Designing a minibinder against a bacterial EthD family reductase

The target is a bacterial EthD family reductase, possibly a single domain of it, and the binder is a helical protein of 93 residues. All structures here are computed, and every effect on binding is a judgement from a modelled interface, not a measurement.

Target sequence: MMKVVFLVKRRGDLTVEEYRQYSTDVHAPMVTGLPGLRRYVVNYSLALDESQAPAYDGLVELWFESAEAFQSAMASDAGQAAVADQANFLDTGQTVMLVVDEVSLLG

Starting design: GSEEFVEQLQAVAEDIKAHKNNPQYQSFMIGALAPGIEQRIAKDPDLTEEEREMLREAIAILEDALESGDDDFQPALEEFLELAAELKELIRR

Co-folded model of the target and the binder:
Amino acid sequence: MMKVVFLVKRRGDLTVEEYRQYSTDVHAPMVTGLPGLRRYVVNYSLALDESQAPAYDGLVELWFESAEAFQSAMASDAGQAAVADQANFLDTGQTVMLVVDEVSLLG
Amino acid sequence: GSEEFVEQLQAVAEDIKAHKNNPQYQSFMIGALAPGIEQRIAKDPDLTEEEREMLREAIAILEDALESGDDDFQPALEEFLELAAELKELIRR
């Protein structure tokens, strides 16, 4: 199992509500169609303090069967379409990608 | 169609180019883009031979960048985008 994490910022011309709506209703169905995708979780940022904007608007988690499955998914028509769609709602130059080794320590 | 596919390639290349401060992402995605084009060439019976040759040239640009390393990603993506624009004009003829 391979886990990939993206920290994302919305496009500057979108509100948080517009970002969340596009991400959930338009973009996510494209991602759920990725071959070899086992789990997909989108976390929308919350402000701890009403006067402070969060550093990122979202944290996206993807679990693939393997590193090879992740590469094949990104090479597929579905993967290319999902990547192409990011510019419709994300500031893609500020996206951070991490490939991670998930360790569950409680739960 | 073929024009929509090339527009999708342009959008993907622009996304990769926007990540100029993340060469790990660029390398990974360039590495995925090239075989994505290969798969389209293999499965799409409607591509002309001229279109196939231009797509193979596009693949070569990406593969050469992967061999050369991070410093070549930006100019390779720019060259790829120029070729994609030419291919789109060819399709429209």

The starting design sits on the target through its first two helices. On helix 1, Gln8, Ala11, Val12 and Asp15 cover the target's Gln80, Ala81, Val83 and Ala84. The binder's loop residue His19 hydrogen bonds to the backbone of target Thr92. On helix 2, Tyr25 meets the target's strand residues Phe6 and Met97, while Phe28, Met29 and Ala32 surround target Met74. Binder Lys43 forms a salt bridge with target Asp77.

Each trial modifies the best design so far and is compared with it. Replacements always refer to the binder.

Trial 1. Against the target, H19L+F28Y+P35V makes for a much worse predicted binder. Leucine cannot keep His19's hydrogen bond to target Thr92. Tyr28 bonds to the target's Gln71 backbone but leaves Met74, and Val35 settles against Ala75. The lost contacts may outweigh the new ones.

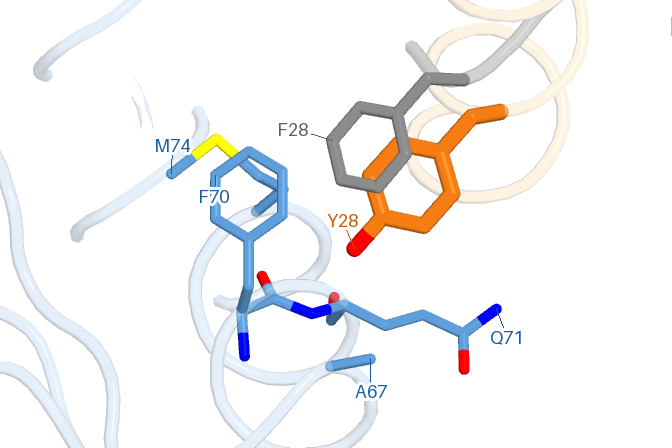
F28Y near target Phe70, Gln71 and Met74, with the old side chain gray, the new one orange and target residues blue. Each close-up shows one of several predicted models, with close polar atoms joined by dashes; some don't hold up in repeat predictions, and the text doesn't count them.

Trial 2. The F28H+M29L+L33I variant is expected to bind far worse. No reliable placement on the target emerges. Phe28 and Met29 both touched target Met74, so a more polar ring and a shorter, branched neighbour may weaken that hydrophobic cluster. Leu33 only grazed target Gln80.

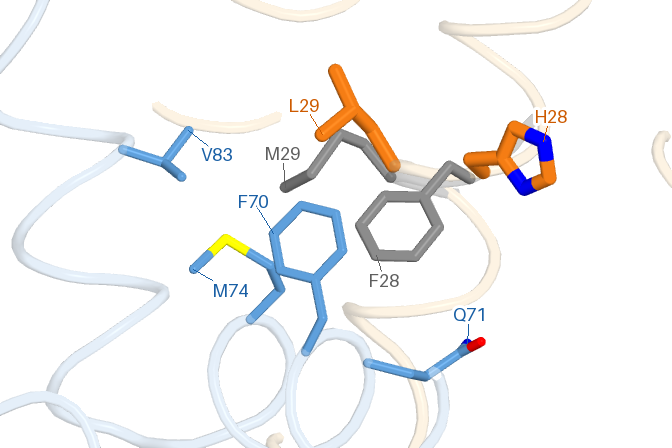
F28H and M29L laid onto the earlier pose, with target Phe70, Gln71, Met74 and Val83.

Trial 3. Bearing F28N+M29F, the binder is predicted to bind less strongly. Small, polar Asn28 gives up the packing against target Phe70 and Met74. Phe29 keeps the target's Met74 and Val83 and adds Met97, and binder Tyr25 gains a hydrogen bond to target Gln86, apparently without making up the loss.

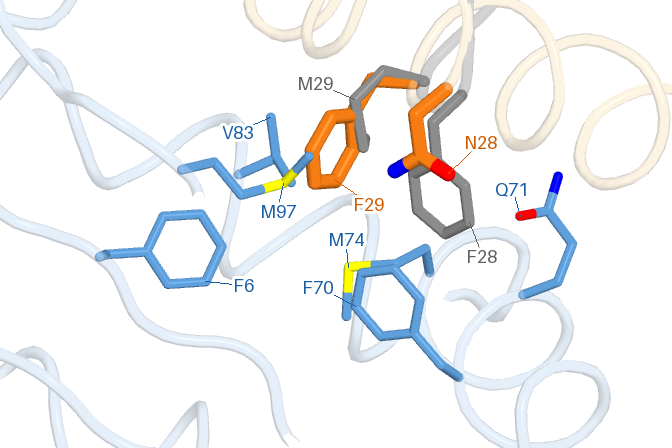
M29F and F28N among target Phe70, Gln71, Met74, Val83 and Met97.

Trial 4. Q8E+A32G makes for a worse binder in the model. Glu8 loosens from target Gln80 and Ala81, perhaps repelled by nearby Asp77. Gly32 lacks the methyl group that rested on target Met74 and Ala75, and binder Phe28 also loses its packing with Gln71 and Met74.

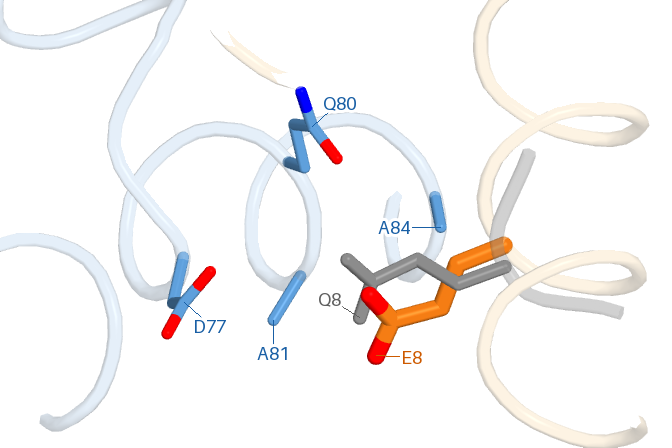
Q8E beside target Asp77, Gln80, Ala81 and Ala84.

Trial 5. The A11V+G36E variant is expected to bind far worse. Its position on the target is uncertain. Ala11 lay against target Ala84 and Gly36 skimmed Ala75, so larger side chains may hold the helices away from the surface.

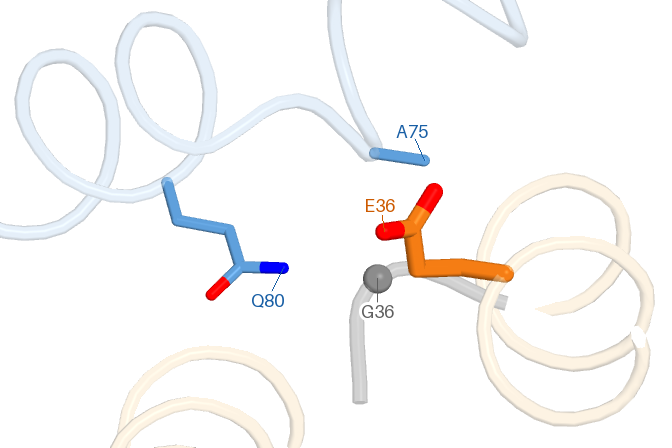
G36E near target Ala75 and Gln80.

Trial 6. With V12I+G36A, predicted binding is weaker. Ile12 keeps valine's partners, target Gln80, Val83 and Ala84. Ala36 now presses on the target's Ala75 and Gln80, and binder Phe28 gains a backbone hydrogen bond to Gln71. These contacts do not explain the decline.

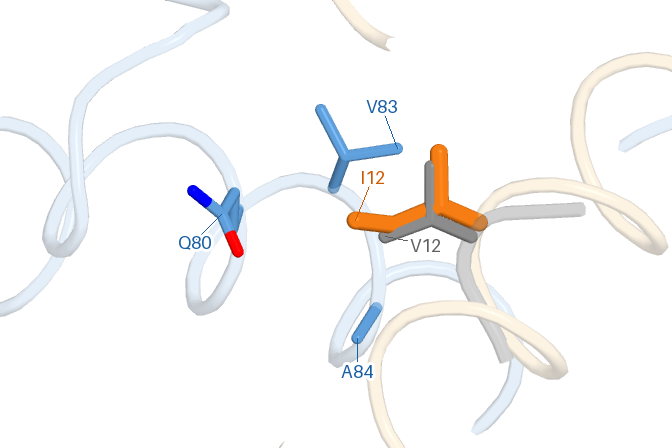
V12I against target Gln80, Val83 and Ala84.

Trial 7. G31F+Q39M makes for a far worse computed binder. The model finds no dependable pose. Gly31 lay just beside target Gln71, where a phenyl ring may not fit, while Gln39 only brushed target Ala75 and Ser76.

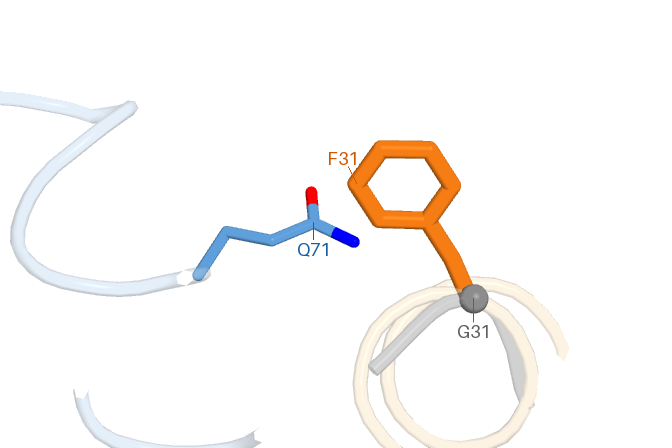
G31F laid onto the earlier pose, beside target Gln71.

Trial 8. The V12H+Y25I+F28W variant is expected to bind much worse. No convincing complex forms. Bulkier rings replace Val12, against target Val83, and Phe28, against Phe70, while isoleucine removes the ring that reached Phe6 and Met97. Any of these could spoil the fit.

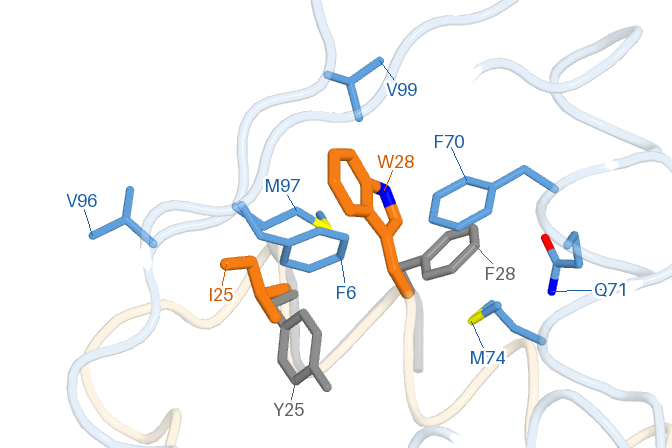
F28W and Y25I laid onto the earlier pose, with target Phe6, Phe70, Met74 and Met97.

Trial 9. Carrying F28M+M29L, the binder is predicted to bind far less strongly. Met28 keeps target Phe70 but trades Gln71 and Met74 for Met2 and Val99. Leu29 holds target Met74 but loses Val83, although binder Ala18 gains Thr92. Hydrophobicity alone seems insufficient here, and shape probably matters too.

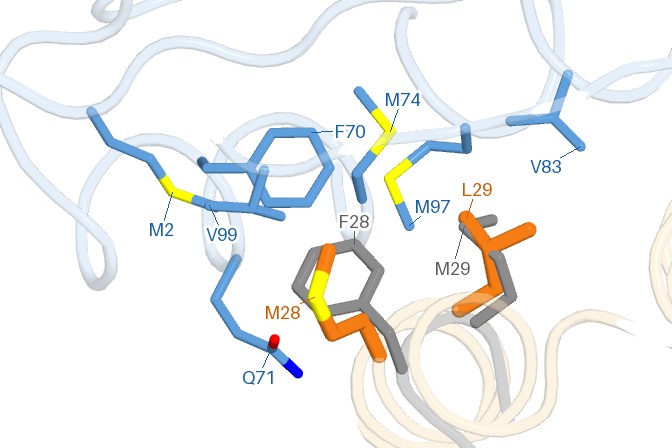
F28M and M29L among target Met2, Phe70, Met74, Val83 and Val99.

Trial 10. M29Y+G36I makes for a much worse predicted binder. It cannot be placed reliably. Tyrosine brings a rigid ring and a hydroxyl where flexible Met29 met target Met74 and Val83, and isoleucine may crowd target Ala75.

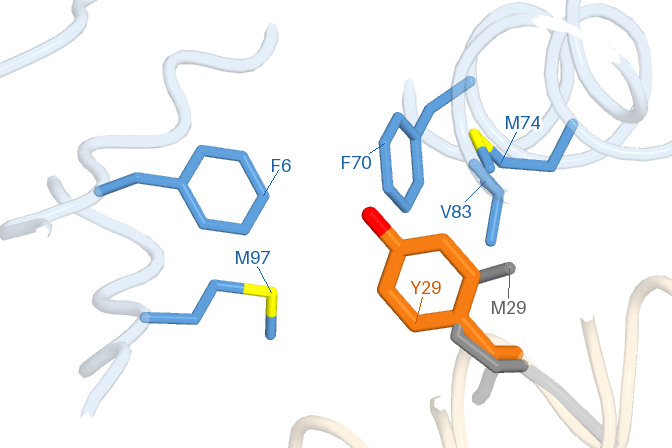
M29Y near target Phe6, Met74, Val83 and Met97.

Trial 11. The Y25R+A32H variant is predicted to bind far worse. Its pose is unresolved. Arginine puts a charge where Tyr25 covered the target's hydrophobic Phe6 and Met97, and histidine may be too large for Ala32's place against Met74 and Ala75.

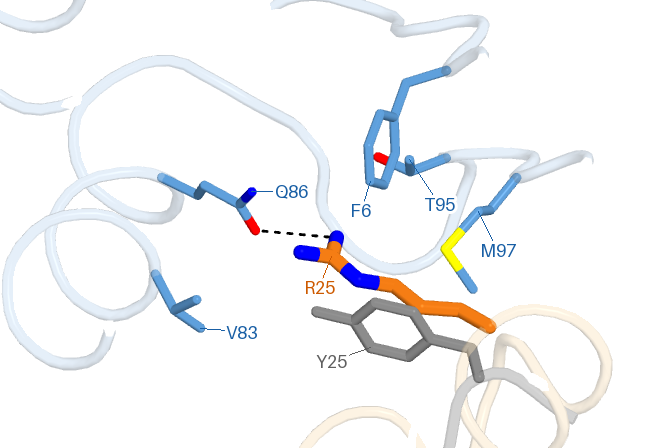
Y25R near target Phe6, Gln86 and Met97.

Trial 12. With Q8N+Q39M, predicted binding strength is about unchanged. Asn8 shifts from target Gln80 and Ala81 to Ala84, which binder Val12 releases, and Met39 makes no lasting contact. Binder Phe28 loses Met74 but gains a backbone hydrogen bond to Gln71. Since Q39M is tolerated here, G31F is the likelier cause of the drop in trial 7. The starting design remains the best design so far.

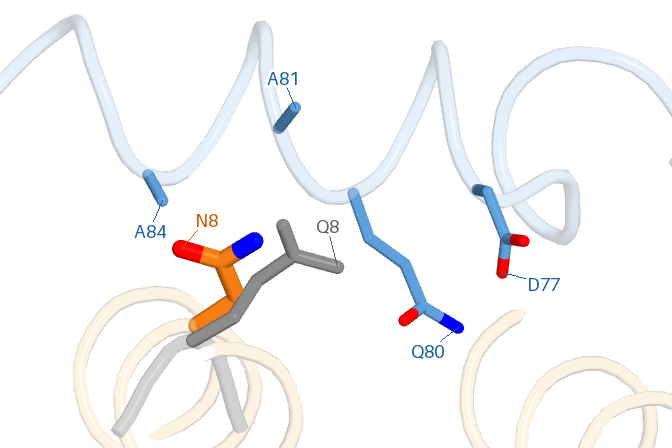
Q8N beside target Asp77, Gln80, Ala81 and Ala84.

Trial 13. Q8R+M54F makes for a better predicted binder. Arg8 keeps target Gln80 and Ala81, hydrogen bonds to Gln80 and forms a salt bridge with Asp77, although binder Val12 loses Ala84. A long, positive side chain plausibly reaches the acid that glutamine did not. Position 54, on helix 3, has no lasting target contact before or after, so Arg8 is the likelier contributor, though it is not tested alone. Both replacements are carried forward.

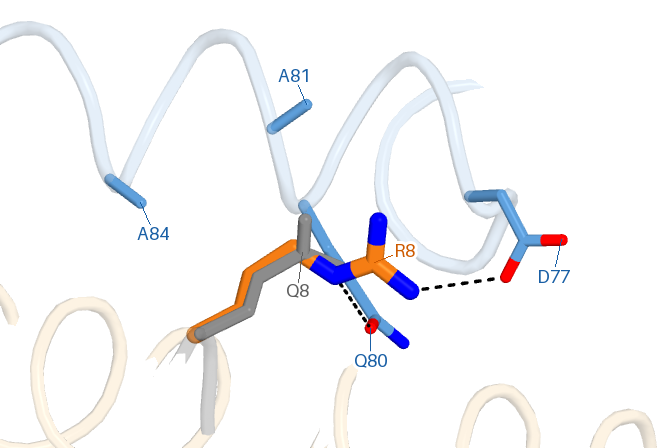
Q8R with target Asp77, Gln80, Ala81 and Ala84.

Trial 14. The R8N+A32Y+Q39S variant is expected to bind far worse. No trustworthy pose emerges. Asparagine cannot form Arg8's salt bridge, but the complex held together with Asn8 in trial 12, and Gln39 was peripheral. That points to Tyr32 crowding target Met74 and Ala75.

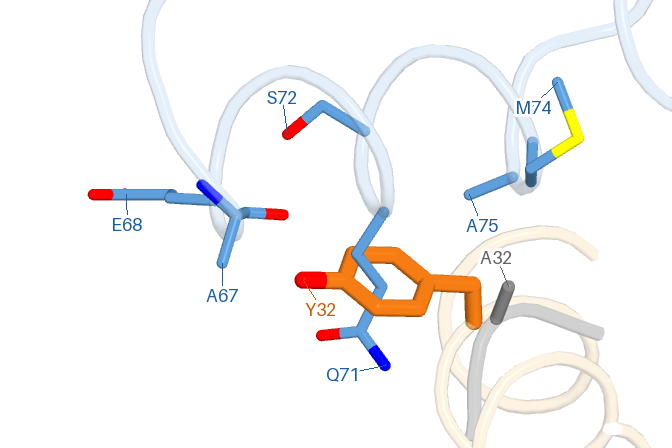
A32Y laid onto the earlier pose, with target Gln71, Ser72, Met74 and Ala75.

Trial 15. Bearing R8L+H19Y+Y25M, the binder is predicted to bind much less strongly. Its placement is again uncertain. Leucine cannot make Arg8's polar bonds to target Asp77 and Gln80, tyrosine enlarges the loop residue beside Thr92, and methionine removes the ring against Met97. Their effects cannot be separated.

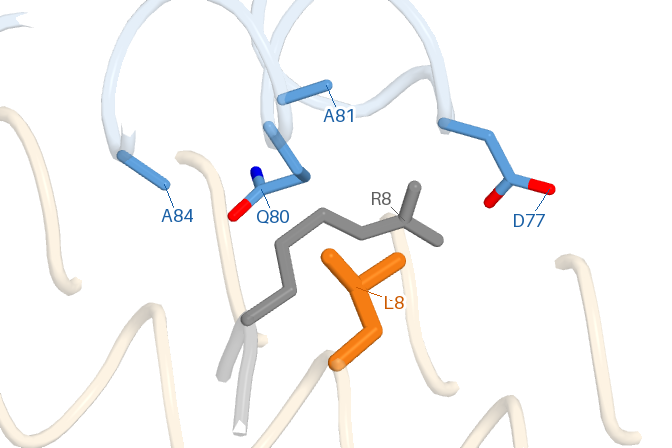
R8L near target Asp77, Gln80, Ala81 and Ala84.

Trial 16. P35K+E38K makes for a better binder in the model. Pro35 had no lasting contact in the best design so far, whereas Lys35 hydrogen bonds to target Ser72 and rests on Ala75. Binder Tyr25 also regains a lapsed contact with target Phe6. Removing proline may steady helix 2. Position 38 stays clear of the target, though its charge reversal could contribute. Both replacements are kept.

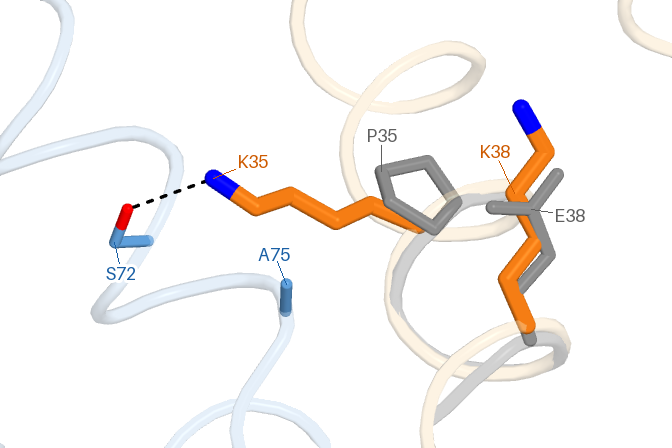
P35K and E38K, with target Ser72 and Ala75.

Trial 17. The D15N+F28I+Q74G variant is predicted to bind better. Asn15 stays against target Val83 and adds a hydrogen bond to Gln86, which its amide can donate. Ile28 keeps the target's Phe70 and Gln71, including the backbone hydrogen bond, but releases Met74. Binder His19 loses target Thr92, and binder position 74, on helix 4, remains off the interface. The new bond may help, but no replacement is isolated. All are kept.

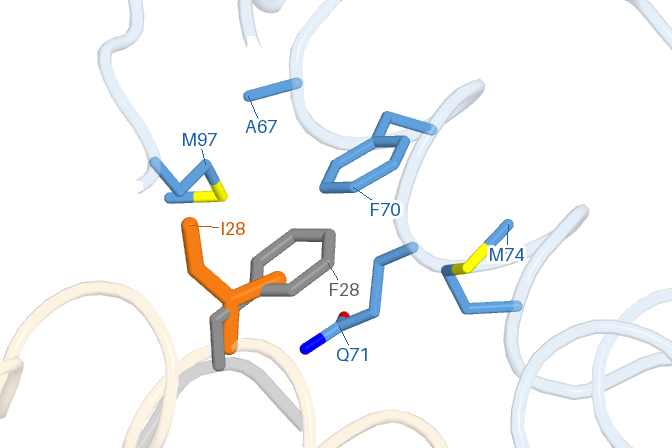
F28I among target Phe70, Gln71, Met74 and Met97.

The overall best design carries Q8R+D15N+F28I+P35K+E38K+M54F+Q74G. It is predicted to bind far better than the start, and its interface is modelled with confidence.

Final design: GSEEFVERLQAVAENIKAHKNNPQYQSIMIGALAKGIKQRIAKDPDLTEEEREFLREAIAILEDALESGDDDFGPALEEFLELAAELKELIRR

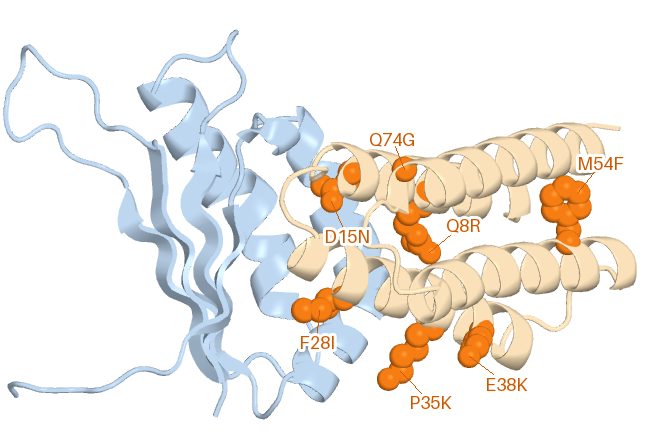
The final complex, with the target pale blue, the binder pale orange and side chains that differ from the start as orange spheres.

The predictions favor a close-fitting hydrophobic centre. On the binder, that means Tyr25 against target Phe6 and Met97, isoleucine or phenylalanine at 28 against Phe70 and Gln71, Met29 against Met74 and Val83, and Val12 against Gln80 and Val83. Small residues suit the close approaches: Ala11 facing target Ala84, Ala32 facing Met74 and Ala75, and glycine at 31 and 36.

Around that centre, they favor polar side chains that reach a partner: Arg8 for target Asp77 and Gln80, Lys43 for Asp77, Asn15 for Gln86 and Lys35 for Ser72. His19's bond to target Thr92 appears dispensable.

The predictions disfavor added bulk at binder positions 11, 12, 31, 32 and 36, an acid at 8, polar or larger side chains at 28, and replacing Tyr25 or Met29. Because every trial combines replacements, these preferences are inferences, best supported where several variants agree.